An exposed β-strand edge flanked by helices poses a double problem for a binder. The strand offers backbone groups that need precisely placed hydrogen-bond partners, while the side chains around it mix oily surface with charges that are costly to strip of water. Such a site is found on the target here, a bacterial OmpA-like domain-containing protein, and the binder is a miniprotein of 67 residues. No binder described here was made or assayed; structures and binding effects alike are predictions.

Target sequence: MIADKAVRIILTGDLLFDIGKIELKPIAKKKLKEITKIIKQTPYMVNVIGHTDNIPVHSTIFPTNWELSVIRACVVARFFIEEMGIPAKKFYLSGHSYFQPVKSNDTAKNRAANRRVEIIITRERPYGTPISPENPPGSSYNRGLGLSSDNSGSLS

Starting binder sequence: MTLTERVLLALKAAKKAAKKLKKPGEITFAPLDDGDIPAYFVDEDGVRYIYFRVENGEAIYRYAEYL

Predicted structure:
């Protein structure tokens, strides 16, 4: 397998944010500035991936762990783009809600480990994403044929 | 509109589409630029492309394909 070596950096939610907040802590900004140096030294893509624990969120701002995971990733990506001046086109942003735990969600310590943002610096695009939005995968899709909802993977 | 606001609008549209699939997965937003933000959903059955653009406060559906 010709797998590019990826740099994986894991920052816990407790390092990044105070409880119940999405504003980056000063210590988090210091760490992200160090990571910026790595990103700027390579032509590689950067995937910022948000994760939560399995405790349901019931906030107006974050109705589910999907929003929480995505907004945490977004806050980190915005620091790189807006404060550090890295071009936005270098970034993918992903959210997994609670579906990719690193530990079982059975203890508070494990849940704290699951609450994290991963920063992956790699030449590879996330699996399954289109290469170019100007040529979306659906440009060849037969919208005018009256196709059924049968999405067997050969027709879509 | 801020990047965060545009991403949250795209997420809302992607969750609506993903609800029909009823599967755990990952949602990806790429590339992040100053215009539209395509959103893509990948689940345990393979690669799926649910492509949206965010215009005037709405996520505009463009395409879905299953692999």

In the starting model, the binder's first strand pairs with the target's strand at Phe91 to Gly95. The binder's helix lies along the target helix running from Trp66 to Arg78, and its later strands meet a proline-rich target loop around Pro130. Every substitution is made in the binder, and each mutant is built on, and compared with, the best design so far.

The first mutant, Val7Ala/Phe29Gln, is a poorer predicted binder and cannot be placed reliably on the target. Phe29 of the binder lies against the target's Val70 and Leu93 and pairs with the Leu93 backbone, while Val7 grazes the same patch. Shrinking one side chain and making the other polar probably leaves this oily surface badly covered.

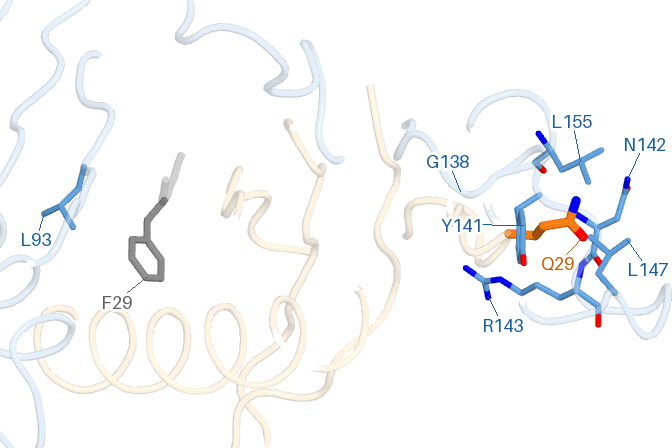
Phe29Gln, overlaid on the parent pose near target Leu93, with the old side chain gray, the new one orange and target residues blue. The close-ups each come from a single predicted structure, whose polar contacts are dashed; a bond that most other predictions lack is treated as absent in the text.

Lys15Leu leaves predicted binding about the same and is not kept. The lysine forms a salt bridge with the target's Glu67 and a hydrogen bond to its Thr64. Leucine gives these up to rest against target Trp66, and the pose shifts, bringing binder Tyr40 against target Tyr127. The new nonpolar contacts appear to repay the lost polar ones.

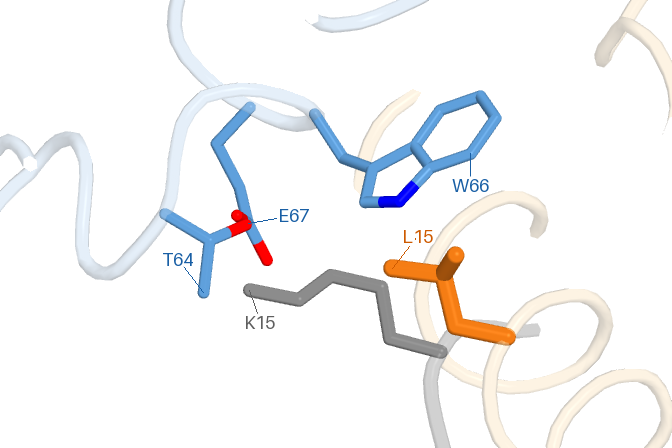
Lys15Leu with target Thr64, Trp66 and Glu67.

Thr4Asn/Leu11Arg gives a poorer predicted binder, with no dependable docking geometry. In the parent, Thr4 touches the target's Cys74 and hydrogen-bonds to its Arg78, and Leu11 covers target Glu67 and Val70. Arginine might seem a natural partner for the glutamate, but it would also bring charge up to the valine. Either substitution could be responsible.

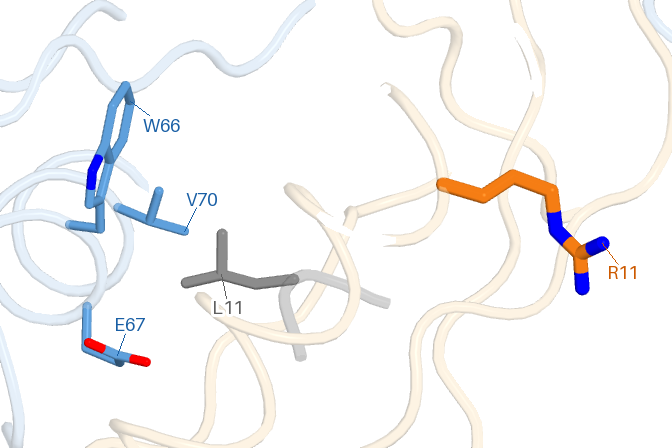
Leu11Arg, overlaid on the parent pose, with target Trp66, Glu67 and Val70.

With Ala30Glu/Tyr40Trp, the design is a poorer predicted binder and its placement becomes uncertain. Ala30 sits against the target's Tyr92, and Tyr40 against its Pro130. A carboxylate beside the paired strands may be hard to keep solvated, or the larger ring may not fit; this mutant alone cannot tell the two apart.

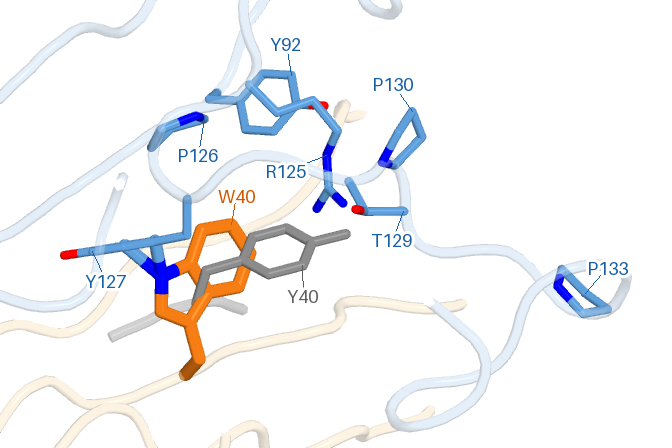
Tyr40Trp among target Tyr92, Tyr127, Thr129 and Pro130.

Phe29Met/Leu32Ala is a poorer predicted binder, and the model settles on no trustworthy complex. Leu32 normally contacts the target's Ala88, Phe91 and Leu93 and makes backbone hydrogen bonds to its Lys89 and Phe91. Both new residues are nonpolar, but a flexible chain replaces a rigid ring and a methyl replaces a branched chain, suggesting that size and shape matter along this strand.

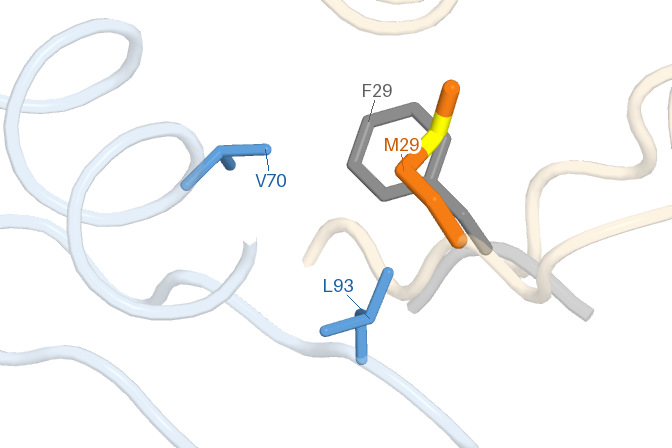
Phe29Met with target Val70 and Leu93.

The triple mutant Glu26Met/Ile27Ser/Tyr63Gln is also a poorer predicted binder, without a well-defined binding mode. Glu26 had hydrogen-bonded to the target's Ser94 and His96, Ile27 had leaned on its Trp66 while pairing with Gly95, and Tyr63 had touched its Pro137. Methionine cannot supply the carboxylate's bonds and serine offers an indole little surface, so several losses may add up.

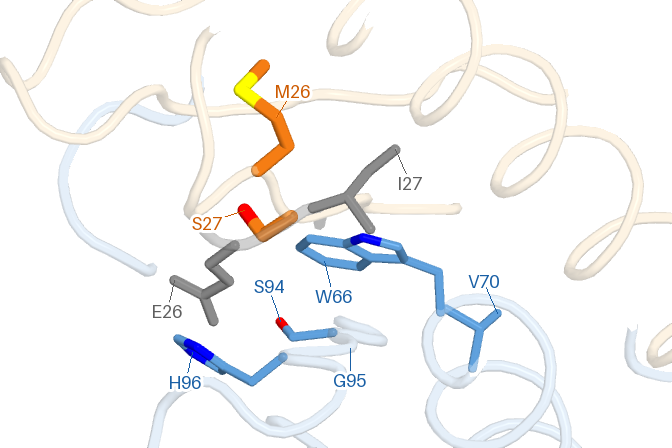
Glu26Met and Ile27Ser, overlaid on the parent pose, with target Trp66, Ser94, Gly95 and His96.

Phe29Trp/Tyr63His yields a poorer predicted binder whose position on the target is unresolved. Both sites stay aromatic. Tryptophan may be too bulky for the space over the target's Val70 and Leu93, though weaker contact between histidine and target Pro137 could also contribute.

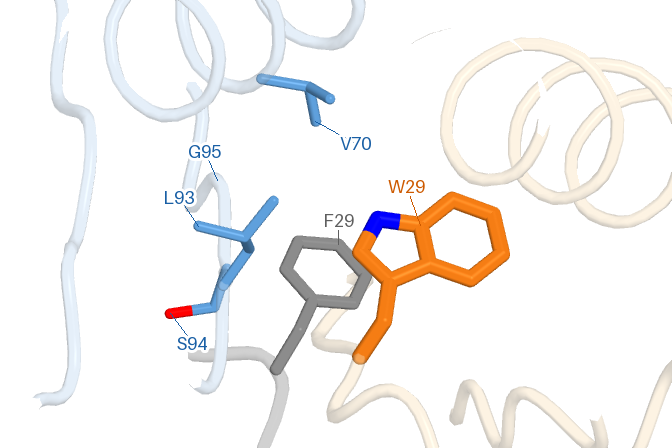
Phe29Trp beside target Val70, Leu93, Ser94 and Gly95.

Leu11Ser, a single substitution, makes a poorer predicted binder that no longer docks convincingly. Here the cause can be assigned to one position. Leucine reaches from the binder's helix to the target's Glu67 and Val70, and a short, polar serine presumably leaves a gap between the two helices.

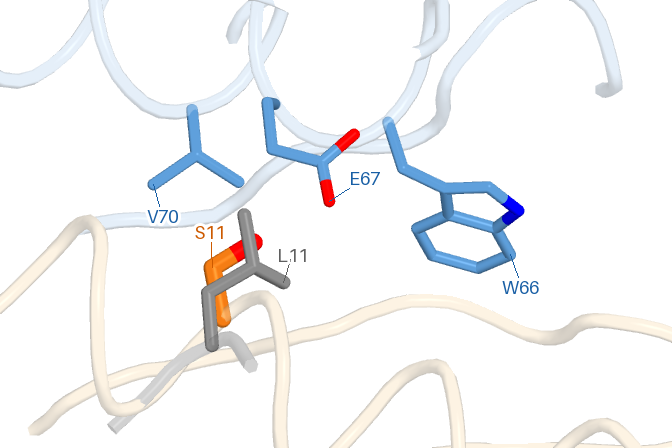
Leu11Ser with target Trp66, Glu67 and Val70.

A poorer predicted binder also comes from Thr4Trp/Leu11Ile, for which no reliable complex emerges. Tryptophan replaces a small hydrogen-bonding residue with a large ring next to the target's Cys74 and Arg78. Isoleucine keeps leucine's volume but branches closer to the backbone, which could change its reach toward target Val70. The two effects are not separated.

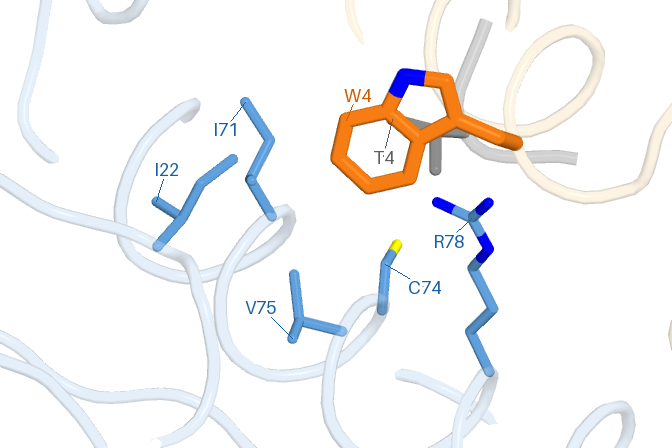
Thr4Trp among target Ile71, Cys74, Val75 and Arg78.

Leu11Phe/Leu32Gly/Glu65Ser is a poorer predicted binder, and its modelled placement is doubtful. Phenylalanine may crowd the target's Glu67 and Val70, while glycine removes the side chain that met target Ala88, Phe91 and Leu93 and loosens the strand. Binder Glu65 only brushes target Pro137, making it the least likely cause.

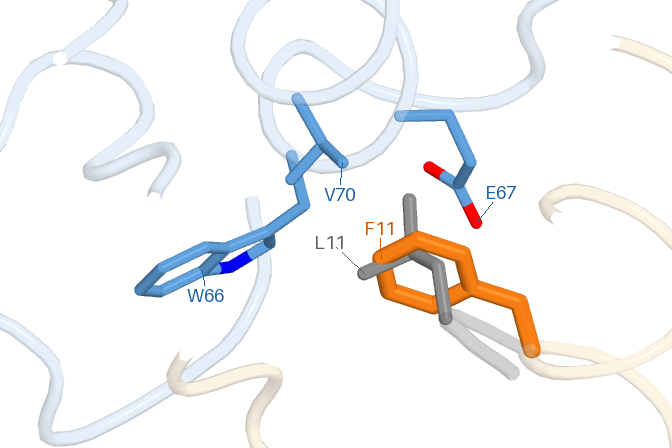
Leu11Phe with target Trp66, Glu67 and Val70.

Leu8Glu/Ile27Thr produces a poorer predicted binder with no secure pose. Leu8 covers the target's Ile71, an unpromising neighbor for a carboxylate. Threonine retains the β-branching that suits a strand but brings a hydroxyl to the contact with target Trp66. Both substitutions add polarity where the parent uses hydrocarbon, which may explain the result.

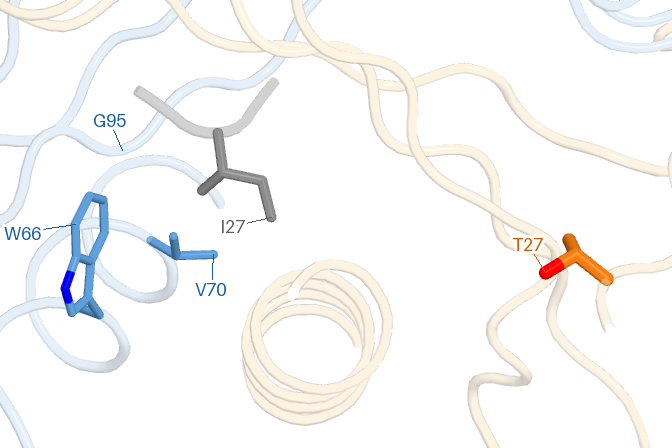
Ile27Thr, overlaid on the parent pose, with target Trp66, Val70 and Gly95.

Asp36Tyr/Tyr40Trp is a better predicted binder and replaces the starting sequence as the best design so far. Where Tyr40 met the target's Pro130, Trp40 also reaches its Tyr92, Gly128 and Thr129 and hydrogen-bonds to the Tyr127 backbone. The pose shifts: binder Leu21 gains a backbone hydrogen bond to target Trp66, and binder Leu32 loses its pairing with target Phe91. Position 36 makes no lasting contact in either form, so the broad indole is the likelier source of the gain, although it is not isolated. This also turns suspicion toward Ala30Glu in the earlier mutant containing Trp40.

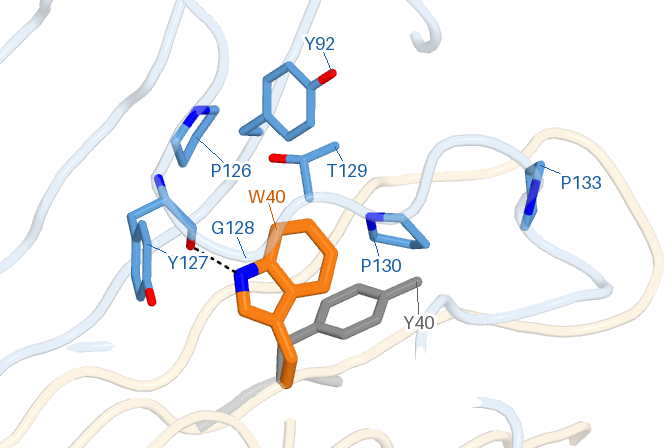
Tyr40Trp with target Tyr92 and the loop from Pro126 to Pro130.

Gly25Thr/Ala30Lys gives a better predicted binder, and both substitutions are carried forward. Thr25 keeps the backbone hydrogen bond to the target's His96 and adds contact with its Phe99. Lys30 retains alanine's contact with target Tyr92, reaches Pro133, and hydrogen-bonds to the backbone of target Lys89 and Phe91. An ammonium group can donate to backbone carbonyls as a carboxylate cannot, which may distinguish lysine from glutamate here. As the pose adjusts, binder Pro24 moves from target Phe99 to Trp66 and the bond from binder Leu21 disappears. Credit cannot be divided between the substitutions.

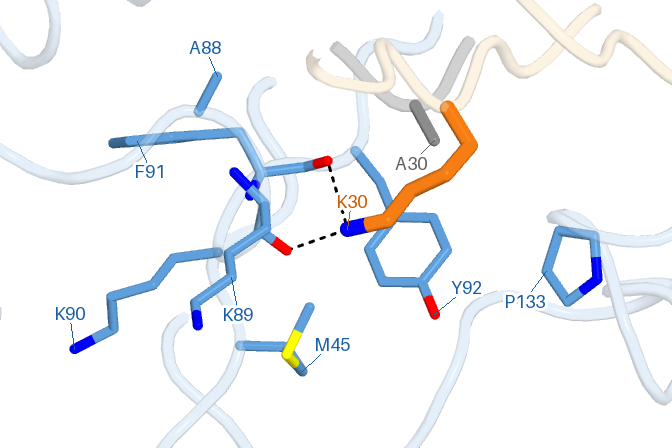
Ala30Lys with target Lys89, Phe91, Tyr92 and Pro133.

Leu3Glu is a poorer predicted binder and is set aside. Leucine lies against the target's Arg78, but glutamate, despite its complementary charge, forms no salt bridge and moves to target Ala88. In the shifted pose, binder Thr2 and Thr4 lose their packing against target Arg78 and Cys74, respectively. New contacts with the target's proline-rich loop apparently do not compensate. Arginine has a hydrocarbon stem as well as a charge, and nonpolar contact seems to serve better here.

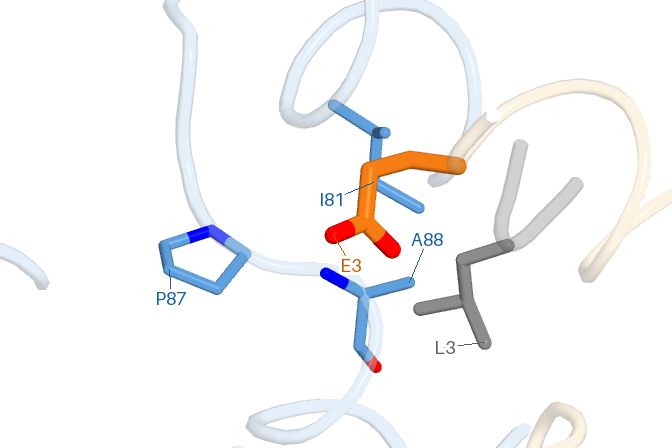
Leu3Glu, with the earlier binder overlaid on the new pose, near target Ile81, Pro87 and Ala88.

Leu11Phe/Leu21Lys/Phe29Asp is a far poorer predicted binder, lacking any credible bound arrangement. Leu21, in a binder loop, has no steady contact to lose, but Leu11 and Phe29 both cover the target's Val70. Enlarging one and charging the other probably disrupts this shared nonpolar patch, and aspartate is also a weak strand former for a position that pairs with target Leu93.

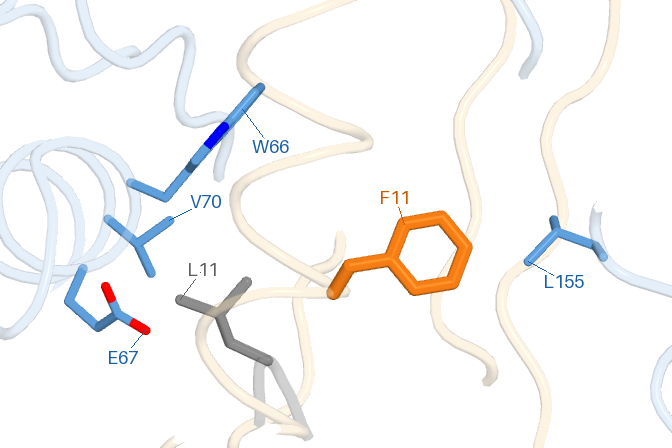
Leu11Phe, overlaid on the parent pose, with target Trp66, Glu67 and Val70.

Lys15His/Ile27Asn makes a far poorer predicted binder, which the model cannot position with confidence. Histidine is unlikely to reproduce lysine's bonds to the target's Thr64 and Glu67, but leucine gave those up without net cost. Suspicion therefore falls more on Asn27, which, like serine and threonine before it, puts a polar group against target Trp66.

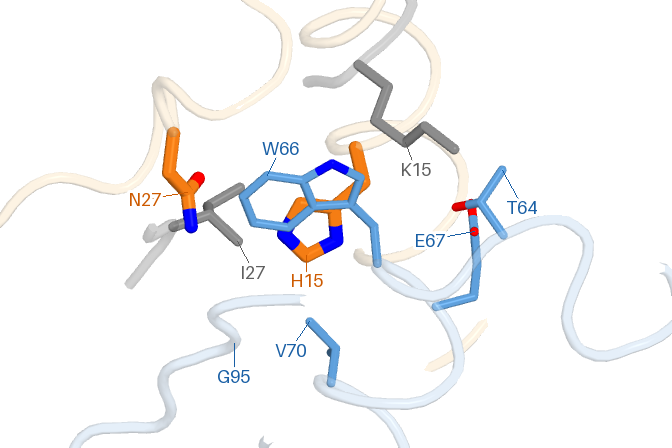
Lys15His and Ile27Asn, overlaid on the parent pose, with target Thr64, Trp66, Glu67 and Gly95.

Lys15Phe/Ala17Asn/Ile27Val is a far better predicted binder and becomes the best design so far. Phe15 exchanges the salt bridge and hydrogen bond for contact with the target's Trp66. Val27 keeps both its Trp66 contact and its backbone pairing, and now nestles against target Gly95. Asn17 drops alanine's contact with target Leu147. The pose shifts so that binder Glu26 and Thr28 engage target Tyr127, while binder Trp40 loses its hydrogen bond there. An aromatic ring and a compact valine may enclose Trp66 especially well, but no substitution is tested alone.

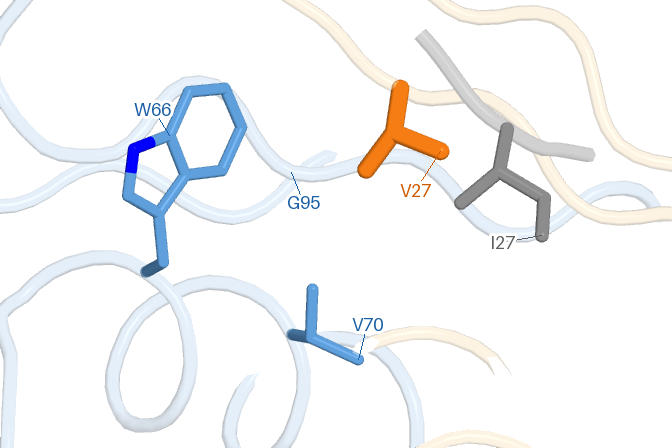
Ile27Val with target Trp66, Val70 and Gly95.

Pro38Ala gives a better predicted binder and is retained. Alanine touches the target's Pro130 just as proline does, and binder Leu32 now joins that contact. Removing the proline ring may relax the binder's second strand or make room for the target loop, though so small a change in contacts does not fully explain the gain.

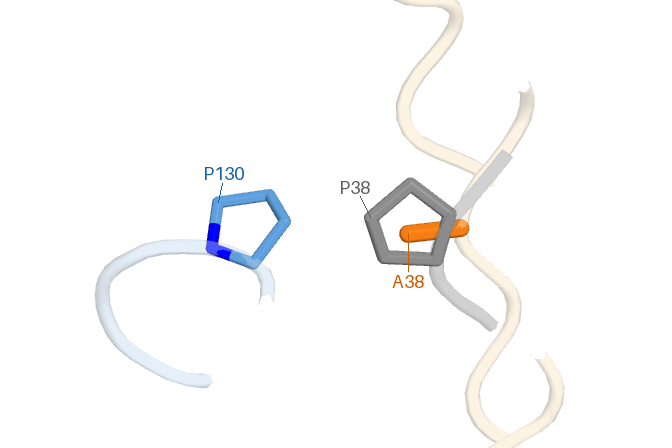
Pro38Ala beside target Pro130.

This last mutant is the best design overall, a far better predicted binder than the start, with a confidently modelled interface. It carries Lys15Phe/Ala17Asn/Gly25Thr/Ile27Val/Ala30Lys/Asp36Tyr/Pro38Ala/Tyr40Trp.

Final binder sequence: MTLTERVLLALKAAFKNAKKLKKPTEVTFKPLDDGYIAAWFVDEDGVRYIYFRVENGEAIYRYAEYL

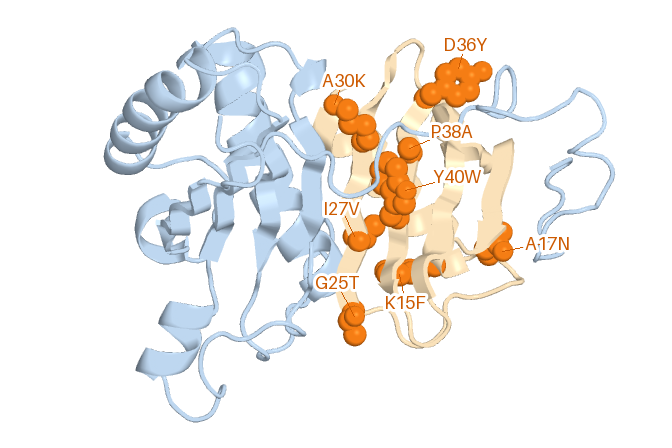
The final complex, with the target pale blue, the binder pale orange and side chains that differ from the start as orange spheres.

For this target, the predictions favor a binder strand paired with the backbone of target Leu93 and Gly95, with nonpolar side chains covering the neighboring helix. Binder Leu11 and Phe29 belong over that helix, near target Glu67 and Val70, with Leu8 against target Ile71. Target Trp66 is best served by a β-branched hydrocarbon at binder position 27, in the final design valine accompanied by Phe15; the salt bridge from position 15 appears dispensable. Near target Arg78, the favored pair is nonpolar Leu3 and small, hydrogen-bonding Thr4.

On the sheet's other face, the predictions favor a broad aromatic at binder position 40 against target Tyr92, Tyr127 and Pro130, with Ala38 and Leu32 alongside Pro130. Polar groups suit positions with definite partners: Lys30 with the backbone of target Lys89 and Phe91, Thr28 with target Ser94, and Glu26 with target Tyr127. The substitutions to avoid are glutamate at binder position 3 and serine at 11. On the weaker evidence of combined mutants, so are polar residues at 8, 27 and 29, glutamate at 30, other changes of shape at 11 or 29, and truncation at 32.